Biochemist: The target is an AcrR family DNA-binding transcriptional regulator from Actinomycetes: MSRDNQKQRTRVALLEAAAGMVKDGHPLTVAAVAEAAMVSTATAYRYFPNPQSLWAGLAERSGQNLHVGGLLAEAGDDPAERMDAMIRYIAGLQFGDEPSWRGLVRANLDRWFEQGGSSAESPVRGETRIRMTRQVLEPLEGVLPPEVHRRLTMALMLVYGVEALIVTRDACHLEPAEATEVMRWAAQALIRAAEAERG

The starting minibinder is: SIEEWLQYQAEKAIKQAKYFLKQGDEASAVHYVVQSIDNMRNEDGITKEEAIQFMEKLLKLTDNEKIKKKVKEILEEVKSE

This is the structural model for those sequences.
Amino acid sequence: MSRDNQKQRTRVALLEAAAGMVKDGHPLTVAAVAEAAMVSTATAYRYFPNPQSLWAGLAERSGQNLHVGGLLAEAGDDPAERMDAMIRYIAGLQFGDEPSWRGLVRANLDRWFEQGGSSAESPVRGETRIRMTRQVLEPLEGVLPPEVHRRLTMALMLVYGVEALIVTRDACHLEPAEATEVMRWAAQALIRAAEAERG
Amino acid sequence: SIEEWLQYQAEKAIKQAKYFLKQGDEASAVHYVVQSIDNMRNEDGITKEEAIQFMEKLLKLTDNEKIKKKVKEILEEVKSE
């Protein structure tokens, strides 16, 4: 193994320190992350020249637990069962570490404002959730009219994930278990409605 | 140190798995641990021996039989490579 392995371990340590700071509600600066990781400021700036690069690295790491092929294979081919398994997993993941996921939403909102209050230059959100939702709905490809499949995909995006977590917690005042049940119920209703449009 | 970092990662993985178990969702708990192992094995700069150490730490941190069985299966597979 080359000395690149030691560089990668330092980068990972800095990102773990950054994730901890976001979870605790601390301002995310390169200097503060360096101190928390017990790494020199000069070294930290080599890996992350600015706070935006830290946020990009955190976004990359949060996606590492969203490879759901095995989960969906175990759930089988029924779209309702696949969506239910997905929501239980994603909700559990996010409620299990709510501050970190809320911190990532904050960063995405900050990026929107930094781009002049527009997403026209580049999207503030990645494509991980829509990709996962399409994976759930793969058994319905060729079964639903394409416009129904697309509408179902977009509608499901509204009812799970970190935005739904925030709505159910902050606006609906629900505890995590009931918030999750509402997400699951809504998704089942959407799938049922879409399936009624097949013929 | 790398040892302390591996311990922290294993503790974090098992803490999340325990959250799923408290919700009665053993399938998600097992999946999360397996995904954590895959992430560690694919992390640039992590050696095979360090990934093995991570899995050994997972085994010490959980009492759940399905998680232990799955981790042992992966561990034996990796050691035989």

Structural biologist: Every structure and binding outcome we discuss is a computed prediction, not a measurement.

Biochemist: Is I2L+Q9M+S28V harmful or helpful?

Structural biologist: Very harmful, the prediction says, so the starting design remains the incumbent. There, binder Ile2 rests against target Arg9, binder Gln9 hydrogen-bonds to target Glu16, and binder Ser28 lies against target Tyr89. Methionine would be a poor partner for that glutamate, but the variant cannot be placed reliably, so the cause is uncertain.

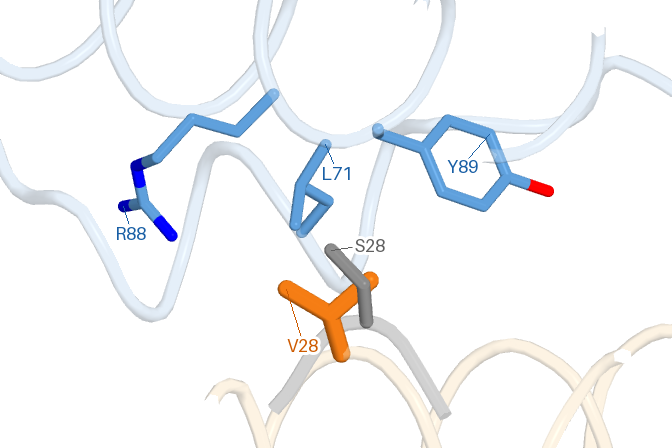
S28V near target Leu71, Arg88 and Tyr89, with the old side chain gray, the new one orange and target residues blue. Throughout, dashed lines are the polar contacts of just the one model drawn; a bond that most other predictions lack is treated as absent in the text.

Biochemist: What is the net effect on binding of I2Y+E43H+D44L?

Structural biologist: A predicted net gain, making this the incumbent. On binder helix 2, Glu43 hydrogen-bonds to target Gln8; His43 holds that residue through its backbone and also packs against and hydrogen-bonds to target Gln64. Binder Leu44 shifts from target Gln8 to the nonpolar Val12, while Tyr2 keeps the contact with target Arg9. The added packing may outweigh binder Gln9 losing its bond to target Glu16.

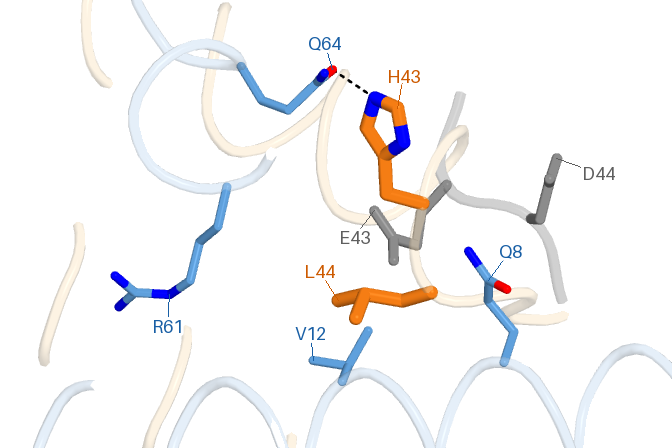
E43H+D44L with target Gln8, Val12, Arg61 and Gln64.

Biochemist: If we introduce D25N+Q35N, should we expect the binder to improve?

Structural biologist: Yes, improvement is expected, and both edits carry forward. Binder loop residue 25 trades its salt bridge with target Arg88 for simple packing. On helix 2, the shorter Asn35 largely withdraws from target Asn65 and His67, while binder His31 gains contact with target Val68, and binder Tyr32 with target Asn65. Perhaps the smaller side chain lets those rings settle closer.

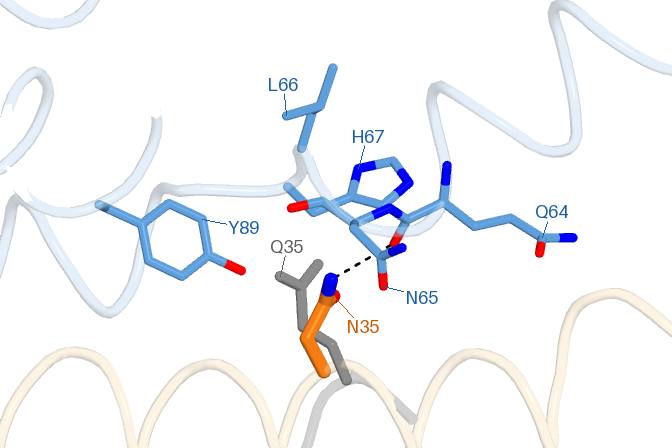
Q35N with target Gln64, Asn65, His67 and Tyr89.

Biochemist: Would Q16L+Y19H+F20R+N35L count as affinity-maturing?

Structural biologist: No, it severely erodes predicted affinity, and the incumbent stays. Binder Gln16, Tyr19 and Phe20, on helix 1, normally cover target Tyr89, Gly92, Leu93, Phe95 and Gly96, whereas binder Asn35 only grazes the target. No dependable bound arrangement emerges for the variant. Arginine's charge on that largely nonpolar patch is a plausible problem, though no edit is isolated.

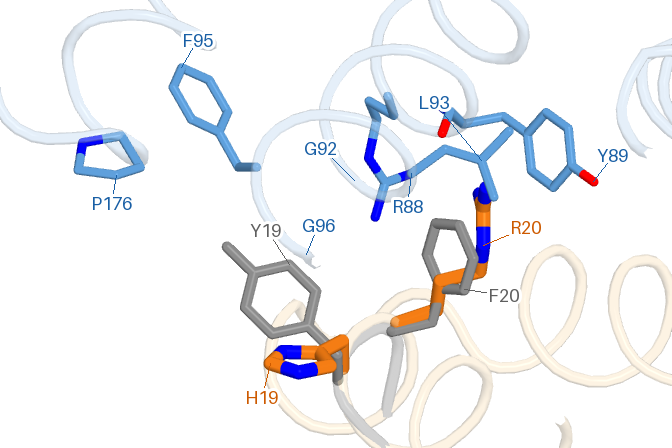
Y19H+F20R, with the variant overlaid on the incumbent's pose, near target Tyr89, Gly92, Leu93 and Phe95.

Biochemist: Does Y2F+L44D leave affinity intact?

Structural biologist: Predicted affinity actually increases, and this becomes the incumbent. Binder Phe2 lies against target Arg9 as tyrosine does. In the binder's loop, Asp44 gives up leucine's contacts with target Gln8 to touch Val12 and form a salt bridge with Arg61, which may explain the gain. Target Glu16 also changes partners, losing binder Lys12 and gaining hydrogen bonds from binder Trp5 and Gln9.

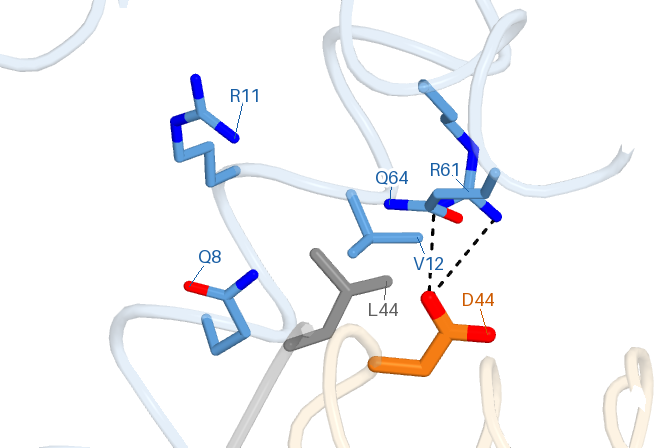
L44D with target Gln8, Val12 and Arg61.

Biochemist: Rate F2I+Q9K+A27V+N42K as positive, negative or null for affinity.

Structural biologist: Positive, most likely, going by the prediction, and all four edits join the incumbent. On binder helix 1, Lys9 turns the hydrogen bond with target Glu16 into a salt bridge, although it also approaches the positive target Arg61. That pairing is my best guess at the cause, since binder Ile2 still meets target Arg9, binder Val27 only skims target Leu71 and Glu74, and position 42 has no lasting contact either way.

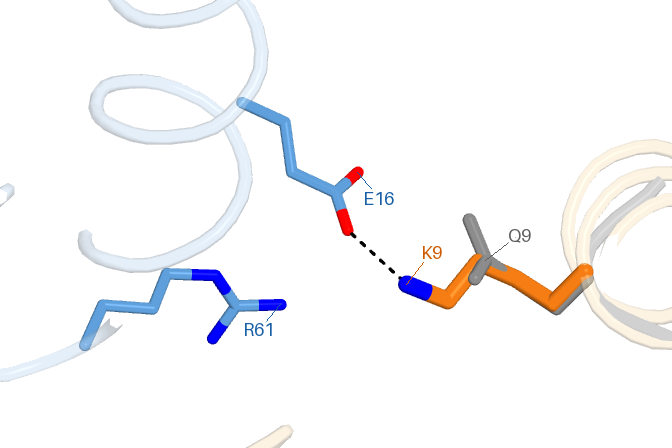
Q9K with target Glu16 and Arg61.

Biochemist: Is H43L+E50D harmful or helpful?

Structural biologist: Apparently very harmful to modelled binding, so neither edit is kept. On binder helix 3, Asp50 preserves glutamate's salt bridge with target Arg9. Binder Leu43, however, loses histidine's hold on target Gln8 and Gln64, and neighbouring Asp44 slips off target Val12. That makes position 43 the likelier cause.

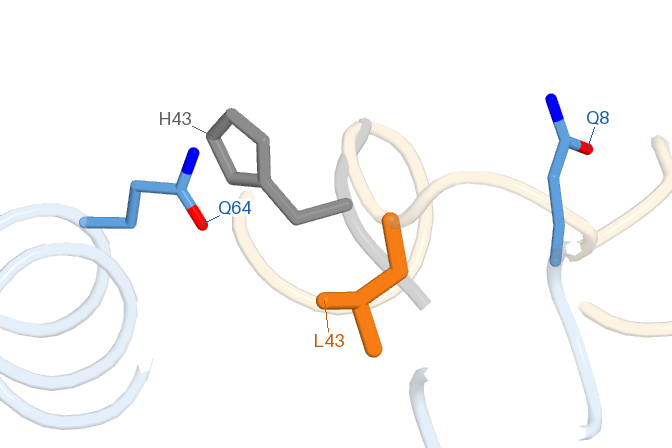
H43L with target Gln8 and Gln64.

Biochemist: What is the net effect of altering the incumbent with K9Q+N25D+H43L+D44E?

Structural biologist: A large net loss in predicted binding, so the incumbent stands. Binder Asp25 regains the salt bridge to target Arg88, but binder Gln9 and Glu44 give up those to target Glu16 and Arg61, respectively. Binder Leu43 touches target Gln8 and leaves Gln64. Keeping a negative charge at 44 seems insufficient here to preserve its pairing.

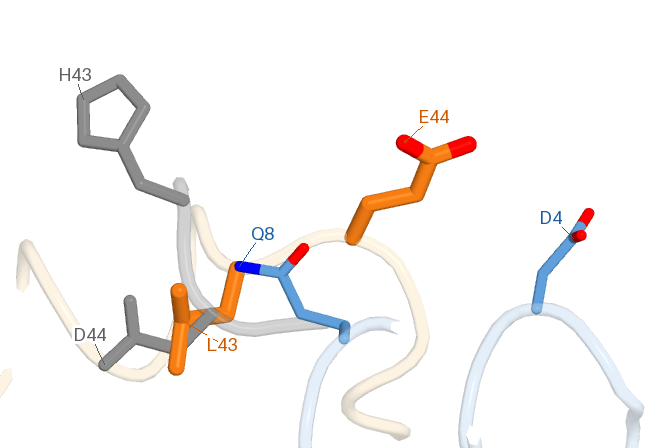
H43L+D44E, with the old binder overlaid on the new pose, near target Asp4 and Gln8.

Biochemist: Should we expect F20G+G45N to improve the binder?

Structural biologist: No, expect a steep decline, and the edits are dropped. Binder Gly20 has no side chain to replace the ring lying across target Tyr89, Gly92 and Leu93. In the binder's loop, Asn45 hydrogen-bonds to target Asn5 and touches Gln8, but loses glycine's backbone bond to target Arg9. Either loss could be responsible.

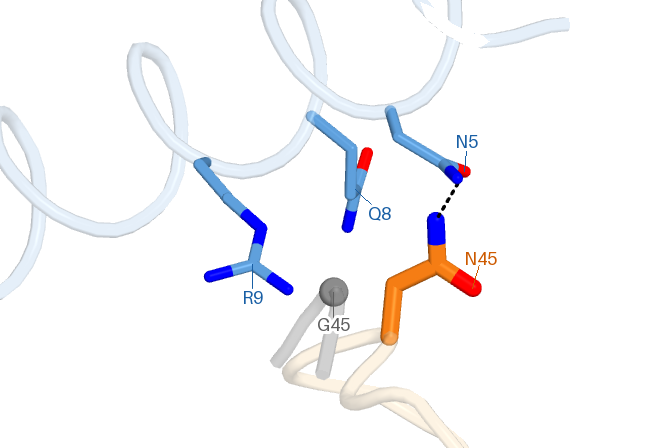
G45N with target Asn5, Gln8 and Arg9.

Biochemist: Would K42N+H43Q be considered an affinity-maturing change?

Structural biologist: No, computed affinity erodes sharply, leaving the incumbent in place. Binder residue 42 still has no stable partner. Binder Gln43 moves onto target Val12, abandoning Gln8 and Gln64, and binder Asn39 loses its hydrogen bond to the target's Gln64 backbone. This suggests the end of helix 2 is less well anchored.

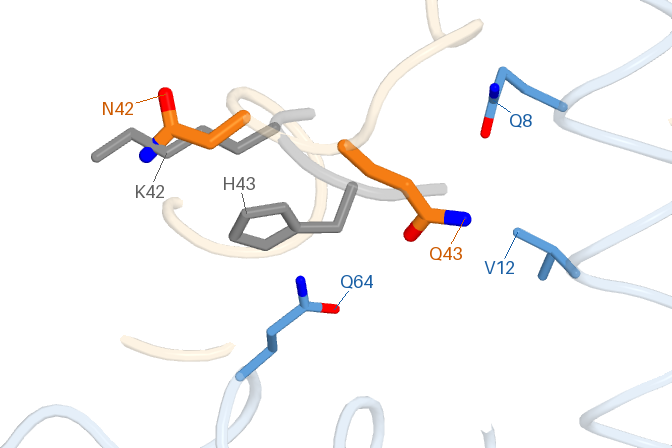
K42N+H43Q with target Gln8, Val12 and Gln64.

Biochemist: Does N35Q+H43E leave affinity intact?

Structural biologist: No, predicted affinity drops, and the variant is set aside. Binder Gln35 reaches target His67, which asparagine only brushes, and binder Glu43 keeps histidine's contacts with target Gln8 and Gln64. The cost may be indirect: binder His31 leaves target Gly70, and binder Asn39 again loses its bond to target Gln64.

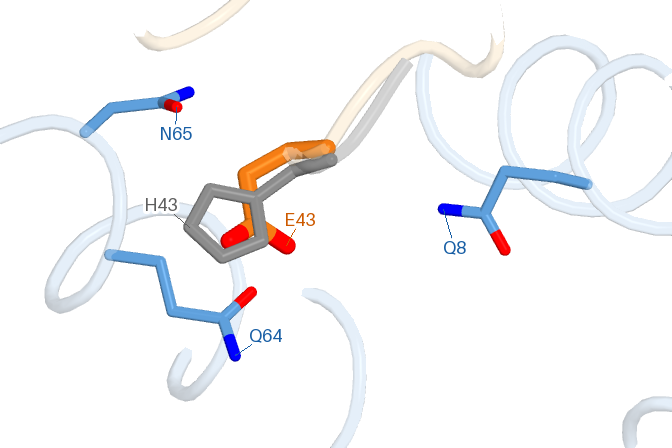
H43E with target Gln8, Gln64 and Asn65.

Biochemist: How would you rate Q16V+G45S: positive, negative or null?

Structural biologist: Strongly negative for predicted affinity, so the incumbent holds. Binder Gln16 hydrogen-bonds to the backbone of target Gly92 and leans on Leu93; valine cannot make that bond and hardly reaches the leucine. Binder Ser45 touches target Asn5 and Gln8 but, like asparagine, lacks the backbone bond to Arg9. Glycine's flexibility may be what permits that bond.

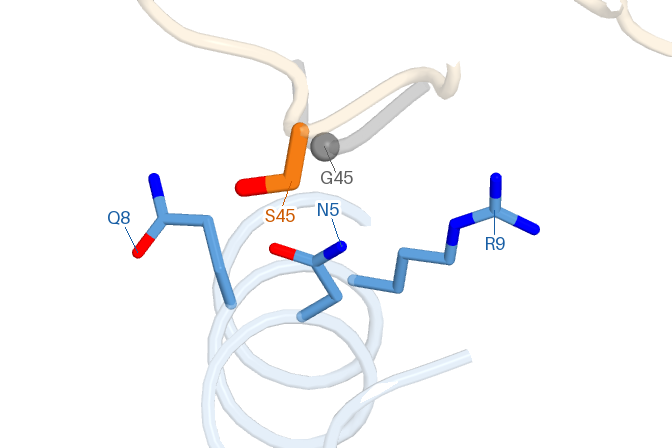
G45S with target Asn5, Gln8 and Arg9.

Biochemist: Is Q16I+D44M harmful or helpful?

Structural biologist: Harmful, according to the prediction, and it is not kept. Binder Ile16 meets target Gly96 in place of Gly92 and Leu93. Binder Met44 still touches target Val12 but has no charge to pair with Arg61. Both edits sacrifice a polar interaction, and nonpolar contact apparently does not compensate.

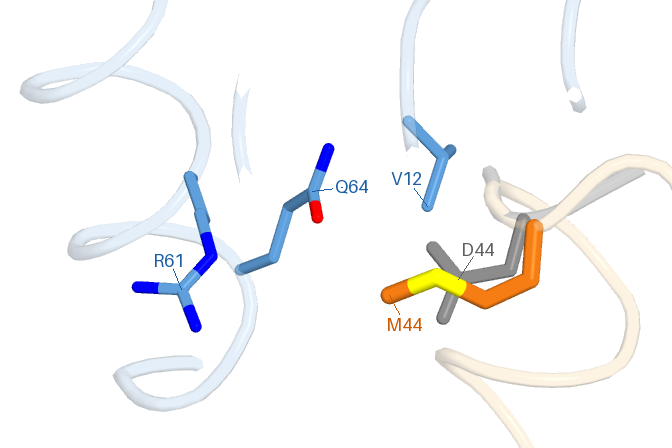
D44M with target Val12, Arg61 and Gln64.

Biochemist: What net effect does K42N+H43E have on binding?

Structural biologist: A predicted net loss, so the incumbent is unchanged. The contacts don't explain it: binder residue 42 stays unengaged, while Glu43 retains the contacts with target Gln8 and Gln64 and adds a hydrogen bond to the latter. The loss is smaller than with K42N+H43Q, so glutamate is better tolerated here than glutamine, possibly because it stays on target Gln64.

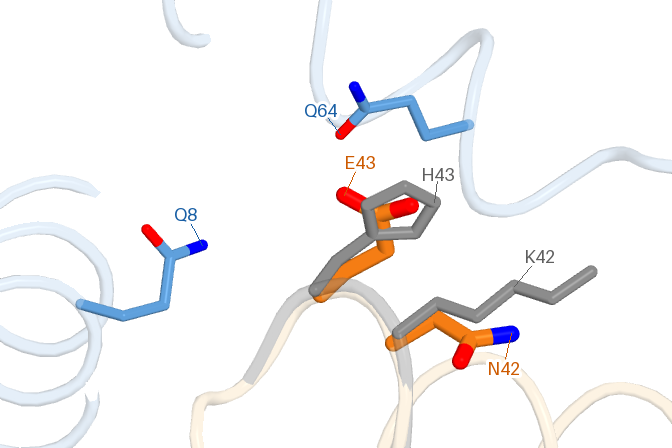
K42N+H43E with target Gln8 and Gln64.

Biochemist: If we introduce S28R+Y32H, should we expect improvement?

Structural biologist: No, expect a large decline, and neither edit is retained. On the incumbent's helix 2, Ser28 sits against target Tyr89, and Tyr32 against target Tyr89 and Leu93. The variant has no trustworthy placement, so I can only infer that arginine crowds the site or that histidine covers it less well.

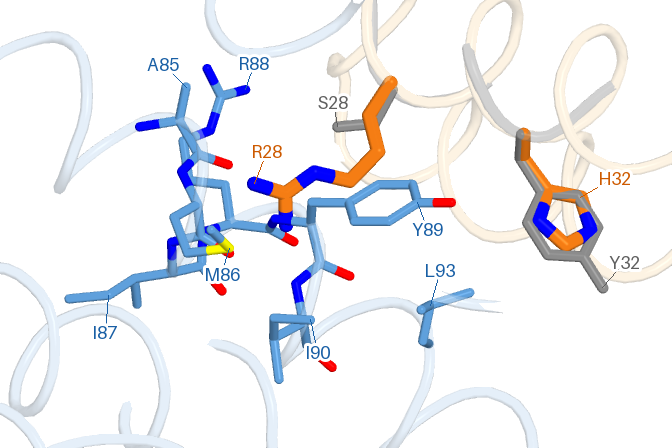
S28R+Y32H, with the variant overlaid on the incumbent's pose, near target Arg88, Tyr89 and Leu93.

Biochemist: Which design comes out best overall?

Structural biologist: The incumbent, which differs from the start by Q9K+D25N+A27V+Q35N+N42K+E43H, with positions 2 and 44 back at their original residues. It is predicted to bind far better than the start, and its interface is modelled with confidence.

Its sequence is: SIEEWLQYKAEKAIKQAKYFLKQGNEVSAVHYVVNSIDNMRKHDGITKEEAIQFMEKLLKLTDNEKIKKKVKEILEEVKSE

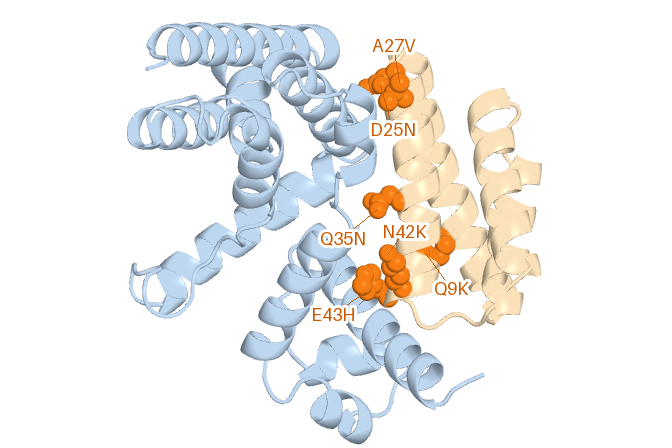
The whole final complex, with the target pale blue, the binder pale orange and side chains that differ from the start as orange spheres.

Biochemist: So what does this target want from a binder?

Structural biologist: The edits come in groups, so individual preferences are inferences. The predictions favor aromatic binder residues, Tyr19, Phe20 and Tyr32, over the target patch around Tyr89, Gly92 and Leu93. Beside them, they favor a small Ser28 and a Gln16 whose amide reaches the target backbone. Binder His31 and Asn39 hold the target stretch from Gln64 to Leu71, with the shorter asparagine at 35 between them.

At the other end, they favor complementary charges: binder Lys9 with target Glu16, binder Asp44 with target Arg61, and binder Glu50 with target Arg9. They also favor histidine at binder position 43, against target Gln8 and Gln64, and glycine at 45. Position 2 appears to accept several bulky side chains.

They disfavor variants that strip or charge the aromatic patch, put aliphatic side chains at 16, add a side chain at 45, or replace His43, especially with leucine or glutamine.